The target was a DUF4145 domain-containing protein from Archaea.

Target sequence: MISEREKVQIFLMEIQDIDDQINKQEHMRALRGMRALIEGLCKEICRINGFKIPENPKIPNLSGTLISNKIIDGHMKSWFDAFYSIANEAAHNVDSGNIIDPRPEMRNGVFNTTIEIGNLLILQLITKI

Starting binder sequence: DLNKESLKAAKDILKVIQLAEENPDDPEIQKALKEGKKKYEKFVKKYGEKSKKEMDEHSDDFFKVFGLPQ

Backbone model:
Amino acid sequence: MISEREKVQIFLMEIQDIDDQINKQEHMRALRGMRALIEGLCKEICRINGFKIPENPKIPNLSGTLISNKIIDGHMKSWFDAFYSIANEAAHNVDSGNIIDPRPEMRNGVFNTTIEIGNLLILQLITKI
Amino acid sequence: DLNKESLKAAKDILKVIQLAEENPDDPEIQKALKEGKKKYEKFVKKYGEKSKKEMDEHSDDFFKVFGLPQ
């Protein structure tokens, strides 16, 4: 069982890995890491608020719990689902060795949106600590 | 550039939280936590509005490029 101090350390390691991957221009690996980070943040928000964690705790189900409990709105739910599809495609391409680098402006938009989702989730966490 | 600022902000607040958990009775660290939370909230609000506007303006392009449903 992971302690609450260990969960913060895990989030820090994941963020550092994502930052390193972006610096190395391993952008699809960074997206895969962002998926893992967002899933972990959603689970922790559920845990500290006493929300039921879905049996299949992937972003679409986790964000469904968050919208039902008014942590996010419907517009944000739509971006969670879009990000999940992008991150799954990125993870599949990395696992099969087909690394696709989109144009910088498209990549930066996806990263900014995804990181903003992460920041909003972290903000929710710090209001309970 | 915005993504790097956001990643740094997230790391900074999580490090302060970790430090505060390790030192619950240190008044300087508890003060740093309170100030850090306030600073992070301001950052997220400022850059969250910018990011949301960019998401709304370019959402169709993101969906088309990756062949994703909206």

All structures and binding outcomes described here were computed, not measured.

## Mutant 1: Leu2Glu

Leu2, at the start of the binder's first helix, lay against the target's Asn112. Leu2Glu was predicted to be binding-neutral. The glutamate only grazed Asn112, so the leucine's contact there probably contributed little. The starting design remained the current lead.

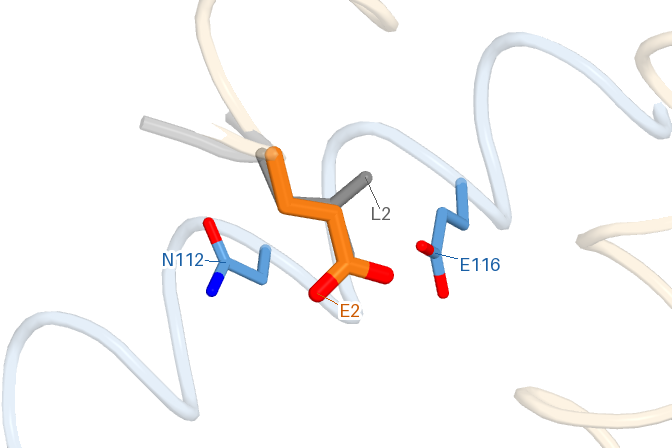
Leu2Glu beside the target's Asn112 and Glu116, with the old side chain in gray, the new one in orange and target residues in blue. In every panel, a dashed line is a polar contact in that particular model; the text follows the consensus of the predictions, so the two can differ.

## Mutant 2: Phe63Tyr

Phe63, late in the binder's second helix, rested on the target's Ala82. The prediction was that Phe63Tyr would leave binding essentially untouched. Tyrosine kept the Ala82 contact, suggesting that either ring could cover this small nonpolar side chain and that the hydroxyl added little. The edit was not kept.

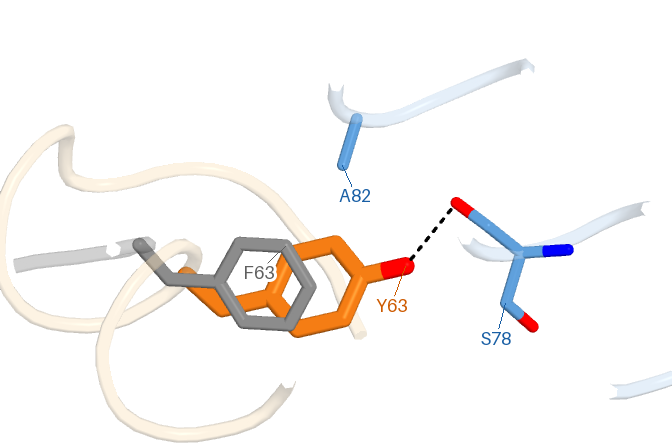
Phe63Tyr with the target's Ser78 and Ala82.

## Mutant 3: Val44His and Met55Val

Both edits fell in the second helix. Val44 sat against the target's Asn119, Leu120 and Leu123, and Met55 against its Trp79 and Thr113. In the predictions, this variant seemed to bind less strongly than the current lead, and it was dropped.

The mutant could not be placed reliably on the target, so its contacts were unknown. A bulkier, polar histidine may have fitted poorly beside the leucines, or valine may have been too short to reach the tryptophan.

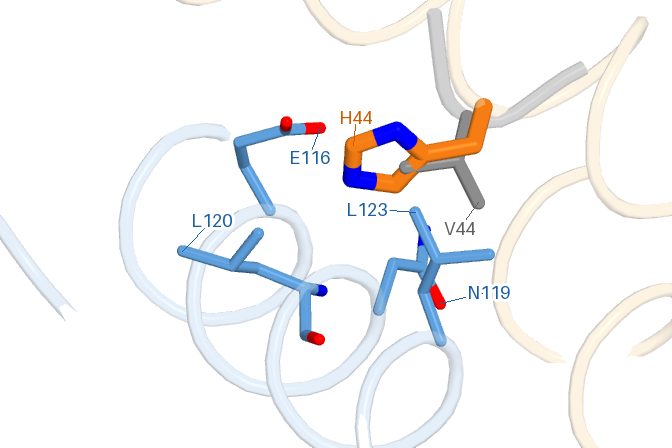
Val44His with the target's Glu116, Asn119, Leu120 and Leu123.

## Mutant 4: Ala10Val and Val44Glu

Ala10, in the first helix, brushed the target's Ile15, Asn119 and Ile122, while Val44 lay on its Asn119, Leu120 and Leu123. Introducing Ala10Val and Val44Glu lowered the predicted affinity, and neither was kept.

Again, the modelled placement was too uncertain to interpret. Both replacements for Val44 had put a polar group where a nonpolar one met leucines, a plausible shared cause. Each came with another edit, however, and here the larger residue at position 10 might equally have been responsible.

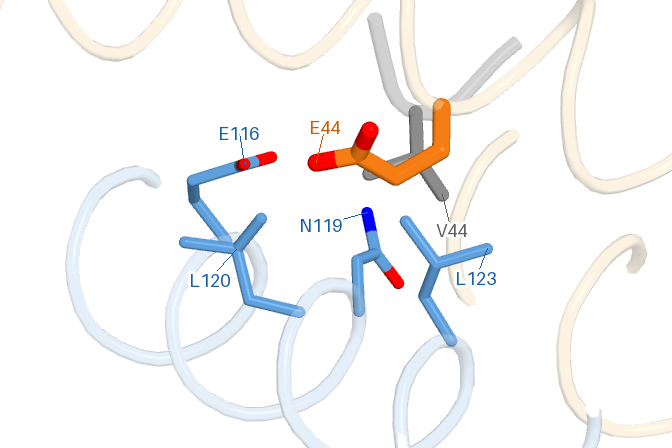
Val44Glu with the target's Glu116, Asn119, Leu120 and Leu123.

## Mutant 5: Gly48Glu

Gly48, in the second helix, made only glancing contact with the target's Glu116. Gly48Glu was a predicted gain for binding, and this mutant became the current lead.

The glutamate itself just skimmed the target's Leu120, too little to explain the result. Elsewhere, the binder's Asp1 gained a backbone hydrogen bond to the target's Asn112, Leu2 reached the target's Phe111 and Lys45 its Leu123, while Asn3 left its Ile115. Glycine is flexible and favors helices poorly, so replacing it may have steadied the helix and helped seat the binder.

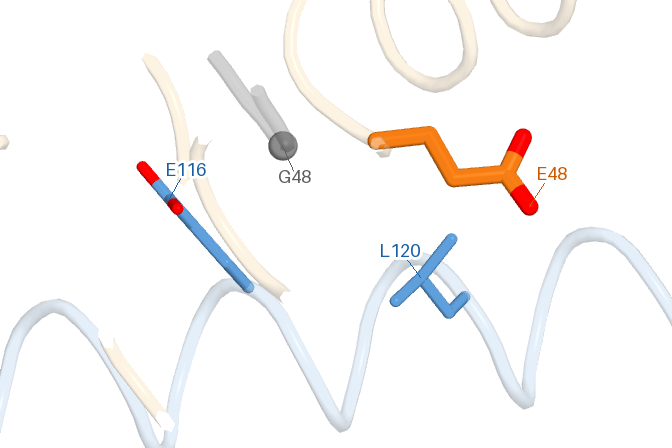
Gly48Glu with the target's Glu116 and Leu120.

## Mutant 6: Leu68Tyr

Leu68, in the binder's C-terminal loop, leaned on the target's Ile86. With Leu68Tyr, binding was expected to stay about the same. Tyrosine found no lasting partner, and the binder also lost the contact from Lys45 to the target's Leu123 and a hydrogen bond from His58 to the backbone of its Gly109. These interactions appeared dispensable, and the current lead stood.

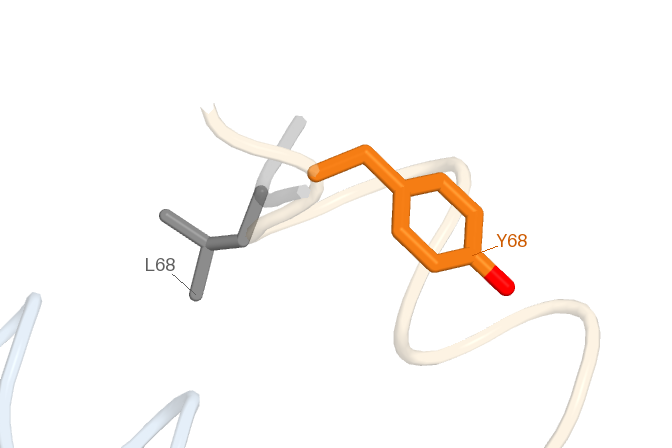
Leu68Tyr, with the old binder overlaid on the new pose and no target residue near enough to be drawn.

## Mutant 7: Lys64Phe

Lys64, near the end of the second helix, had no consistent contact with the target. The Lys64Phe variant was predicted to bind about as strongly as the current lead and was set aside. Phenylalanine found no steady partner either, and the binder's His58 lost hydrogen bonds to the target's Gly109 and Thr113. A hydrophobic ring generally helps only when it has a surface to bury itself against.

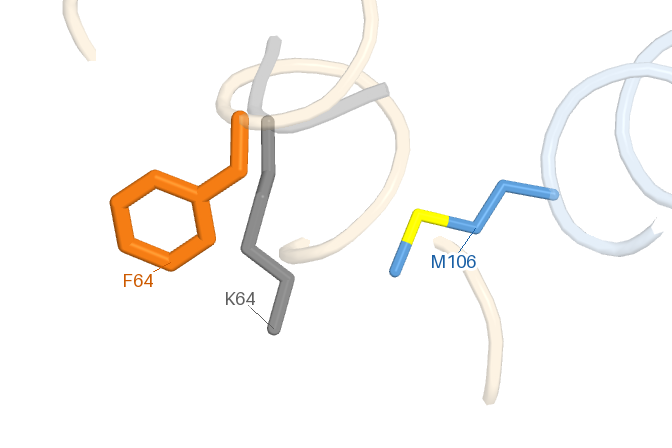
Lys64Phe with the target's Met106.

## Mutant 8: Glu22Phe and Ser51Ala

Glu22, in the first helix, touched the target's Arg5. Ser51, in the second, lay against the target's Glu116 and hydrogen-bonded to it. Introducing Glu22Phe and Ser51Ala left the predicted affinity about level, and the pair was not adopted.

Phe22 still met Arg5, and Ala51 still met Glu116, though without the hydrogen bond. The binder's Ile17 left the target's Val8, and the His58 hydrogen bonds disappeared again. The serine's bond was probably worth little, as is common where water competes, although the edits could have offset each other.

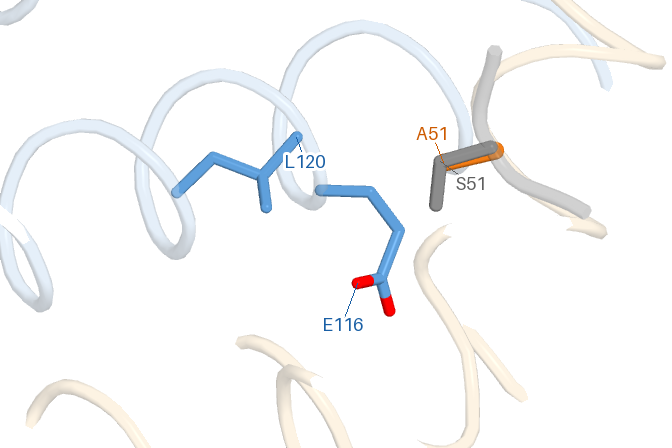
Ser51Ala with the target's Glu116 and Leu120.

## Mutant 9: Phe66Gly

Phe66, in the C-terminal loop, covered the target's Ile86 and Pro102. Phe66Gly came out as binding-neutral in the predictions and was not kept. Glycine made no stable contact, the binder's Phe63 came away from the target's Ala82, and His58 lost its bond to the target's Gly109. That a whole ring could go without a clear penalty suggested that this loop was peripheral to the interface.

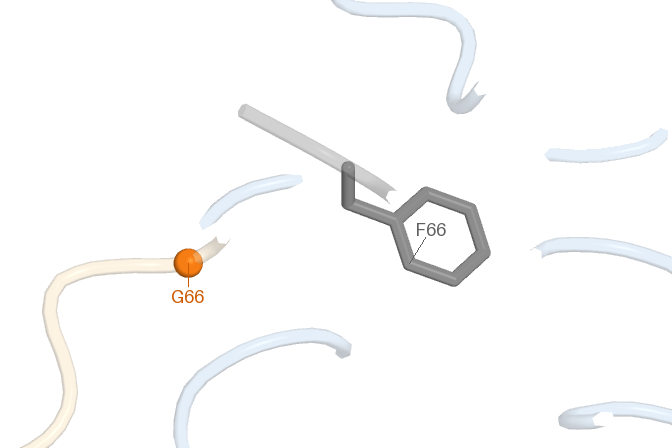
Phe66Gly, with the old binder overlaid on the new pose and no target residue within drawing range.

## Mutant 10: Leu2Ile and Leu68Glu

In the current lead, Leu2 lay against the target's Ile22 and Phe111, and Leu68 against its Ile86. The models indicated that making Leu2Ile and Leu68Glu would probably leave binding unchanged.

Ile2 kept the leucine's partners and added the target's Asn108, while Glu68 had no persistent contact. Together with the earlier edits at these positions, this suggested that both ends of the binder were tolerant. Neither edit was carried forward.

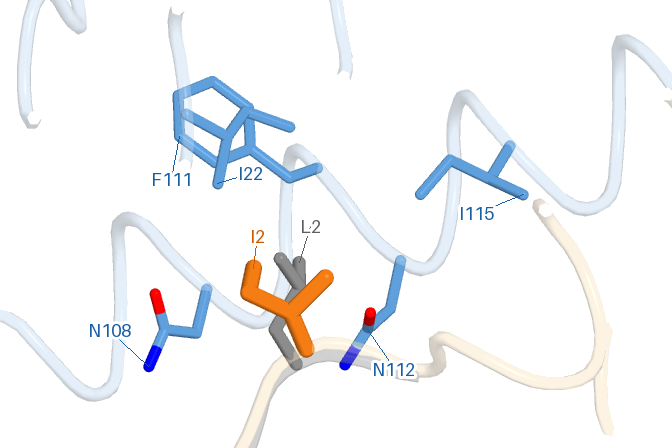
Leu2Ile with the target's Ile22, Asn108, Phe111, Asn112 and Ile115.

## Mutant 11: Ser6Ala and Glu41Lys

Ser6, in the first helix, made a backbone hydrogen bond to the target's Asn119. Glu41, in the second, rested on the target's Leu123. This variant was predicted to bind far more strongly than the current lead, and it took over that role with both edits.

The binder shifted on the target. Ala6 nestled against Asn119, while Lys41 only brushed the target's Thr127. The binder's Asn3 now touched the target's Ile115 and hydrogen-bonded to Asn119, and Leu7 reached the target's Gln16. The N-terminal residues gave up their contacts with the target's Phe111 and Asn112.

Alanine is small and favors helices, so it may have let the first helix settle more snugly. Lysine's positive charge may also have suited a target with a net negative charge. Neither edit was tested alone, so the credit belonged to the pair.

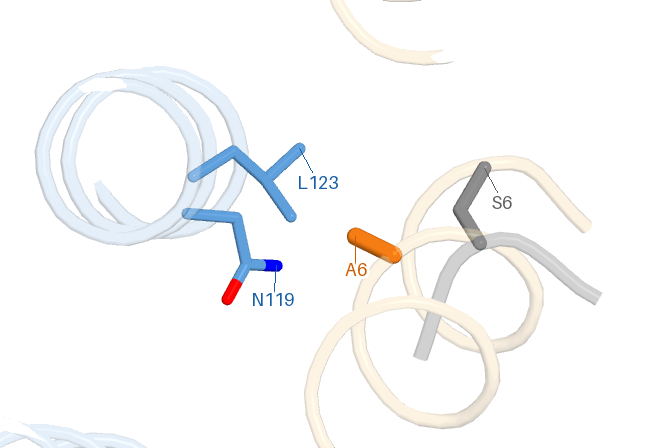
Ser6Ala with the target's Asn119 and Leu123, the old binder overlaid on the new pose.

## Mutant 12: Tyr40Trp and Asp61Phe

In the second helix, Tyr40 lay across the target's Leu123, Ile126 and Thr127 and hydrogen-bonded to the Leu123 backbone. Asp61 had no regular partner. Introducing Tyr40Trp and Asp61Phe sharply lowered the predicted affinity, so the current lead stayed.

Trp40 kept the same neighbors, but its hydrogen bond went to Thr127. Phe61 reached the target's Arg103, Glu105 and Met106, while the binder's Val65 left the target's Val110. Added contact thus did not ensure a better prediction. The larger tryptophan may have fitted less well, or Phe61 may have disturbed the end of the helix.

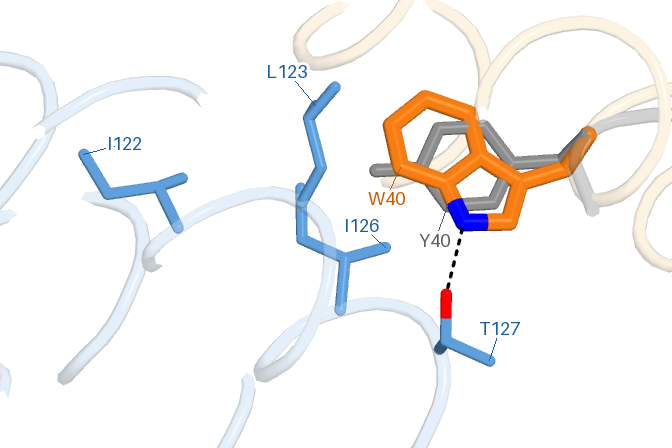
Tyr40Trp with the target's Ile122, Leu123, Ile126 and Thr127.

## Mutant 13: Ile13Val and Gln18Tyr

In the first helix, Ile13 pressed against the target's Ile126, and Gln18 against its Arg5. Together, Ile13Val and Gln18Tyr were a large predicted loss for binding and were discarded.

The shorter Val13 scarcely reached the target's Ile122 and Ile126, while Tyr18 kept Arg5 and hydrogen-bonded to the target's Gln9. The binder moved, regaining its earlier N-terminal contacts but losing those of Asn3 and Ala6 with the target's Asn119. Looser nonpolar packing at position 13, extra bulk at 18, or both may have unseated the helix.

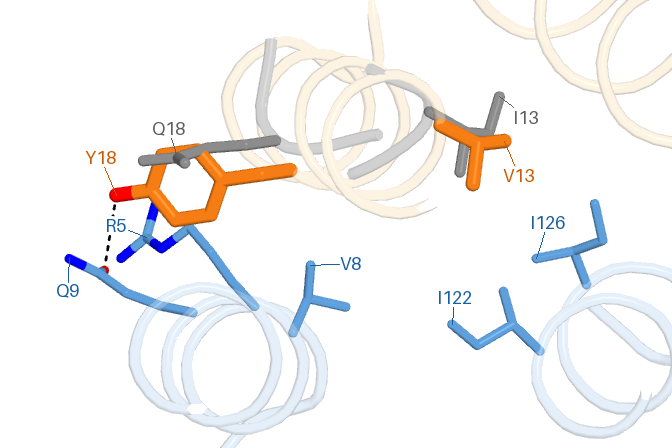
Gln18Tyr and Ile13Val with the target's Arg5, Val8, Gln9, Ile122 and Ile126, the old binder overlaid on the new pose.

## Mutant 14: Asn3Trp

Asn3, early in the first helix, touched the target's Ile115 and hydrogen-bonded to its Asn119. According to the models, Asn3Trp would probably compromise binding, and it was not kept.

Tryptophan spread over the target's Asp19, Ile115 and Asn119, but the hydrogen bond was gone. Although the binder's Glu48 gained a bond to the target's Gln124, Ala6 lost the target's Asn119, Phe43 its Leu123, and Tyr47 a bond to its Glu116 backbone. This single edit suggested that a compact amide suited the site better than a large ring.

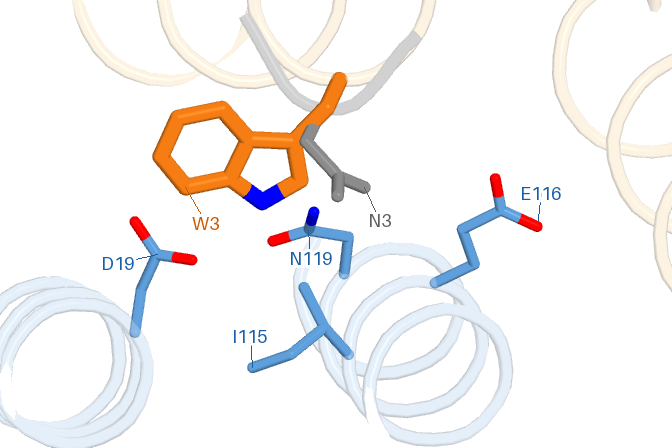
Asn3Trp with the target's Asp19, Ile115, Glu116 and Asn119.

## Mutant 15: Leu7Ile and Asp61Leu

Leu7, in the first helix, rested on the target's Leu12 and Gln16, while Asp61 made no steady contact. The computed binding of this variant was far weaker than that of the current lead, which was retained.

The binder shifted, with Ile7 facing the target's Asp19 and Ile115 and Leu61 touching its Met106. Asn3 and Ala6 again lost hold of the target's Asn119. Isoleucine branches closer to the backbone than leucine and may have altered how the helix sat. However, both mutants with a hydrophobic residue at 61 fared poorly, so losing the aspartate may also have mattered.

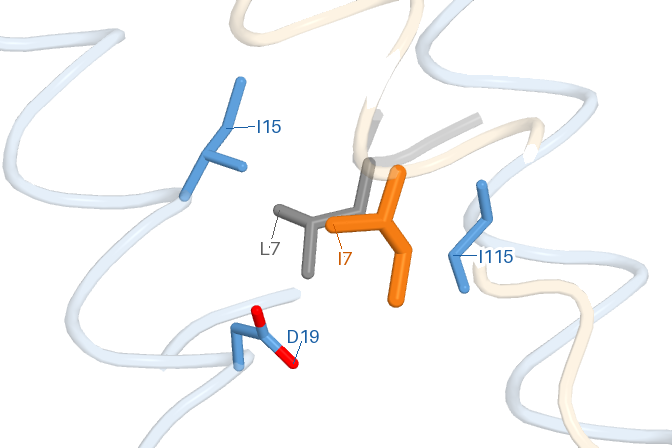
Leu7Ile with the target's Ile15, Asp19 and Ile115, the old binder overlaid on the new pose.

## Mutant 16: Ala10Ile and Leu68Met

Ala10, in the first helix, sat against the target's Leu12, and Leu68, in the loop, against its Ala82 and Ile86. Introducing Ala10Ile and Leu68Met greatly reduced the predicted affinity, and both were dropped.

Ile10 met the target's Ile15 and Ile122, while Met68 had no lasting partner. In the shifted pose, the binder's Lys4 gained a salt bridge to the target's Asp19 and a hydrogen bond to its Asn23, but Asn3 and Ala6 left its Asn119. Position 68 had tolerated other edits in an earlier lead, so crowding at position 10 seemed the likelier cause. That also fitted the mutant containing Ala10Val, although neither enlargement was tested alone.

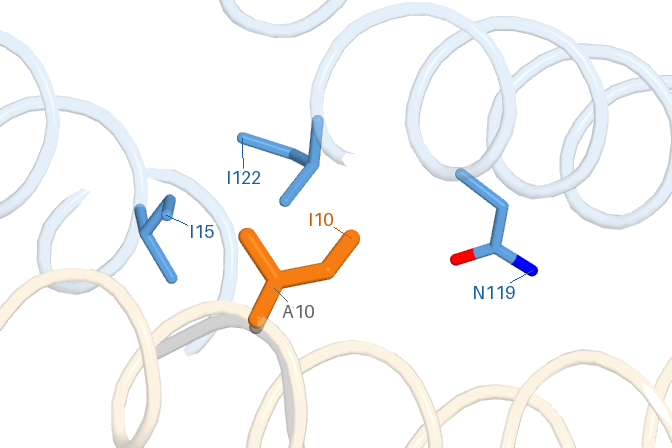
Ala10Ile with the target's Ile15, Asn119 and Ile122, the old binder overlaid on the new pose.

## What the predictions favor

The best design was mutant 11, carrying Ser6Ala, Glu41Lys and Gly48Glu. It was predicted to bind far better than the starting design, with a confidently modelled interface.

Final binder sequence: DLNKEALKAAKDILKVIQLAEENPDDPEIQKALKEGKKKYKKFVKKYEEKSKKEMDEHSDDFFKVFGLPQ

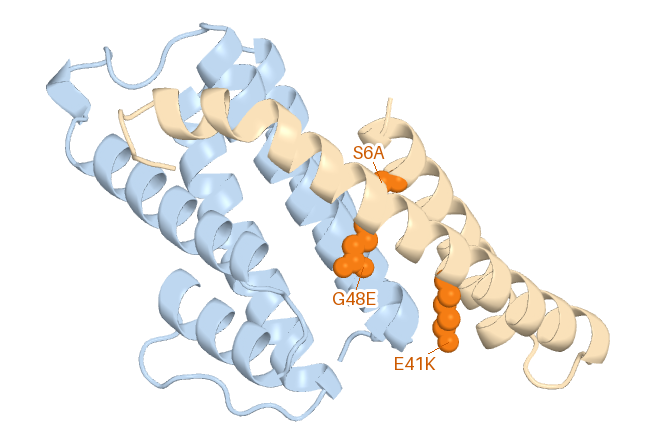
The final complex, with the target in pale blue, the binder in pale orange and the side chains that differ from the start as orange spheres.

The predictions favored a closely fitted first helix. The binder's Asn3 offered a compact hydrogen-bonding group to the target's Asn119, the small Ala6 and Ala10 lay against its Asn119 and Leu12, and Leu7 met its Leu12 and Gln16. Further along, the binder's nonpolar Ile13, Leu14 and Ile17 covered the target's Val8, Ile126 and Ile129, and Glu21 formed a salt bridge with its Arg5.

On the second helix, the binder's Tyr40, Phe43, Val44 and Tyr47 supplied aromatic and nonpolar surface around the target's Leu123, while Met55 and Phe62 covered its Trp79. Several of these residues were never edited, so their importance was inferred from contacts alone. Glutamate was preferred to glycine at binder position 48, and lysine at 41 was favored in company with Ala6. Positions 2, 63, 64, 66 and 68 tolerated edits without predicted benefit.

The predictions argued against a bulky residue at binder position 3 and against poses that pulled Asn3 and Ala6 off the target's Asn119. On the less certain evidence of paired edits, they also discouraged enlarging Ala10 or Tyr40, altering Leu7, Ile13, Gln18 or Met55, placing a polar residue at 44, and making 61 hydrophobic.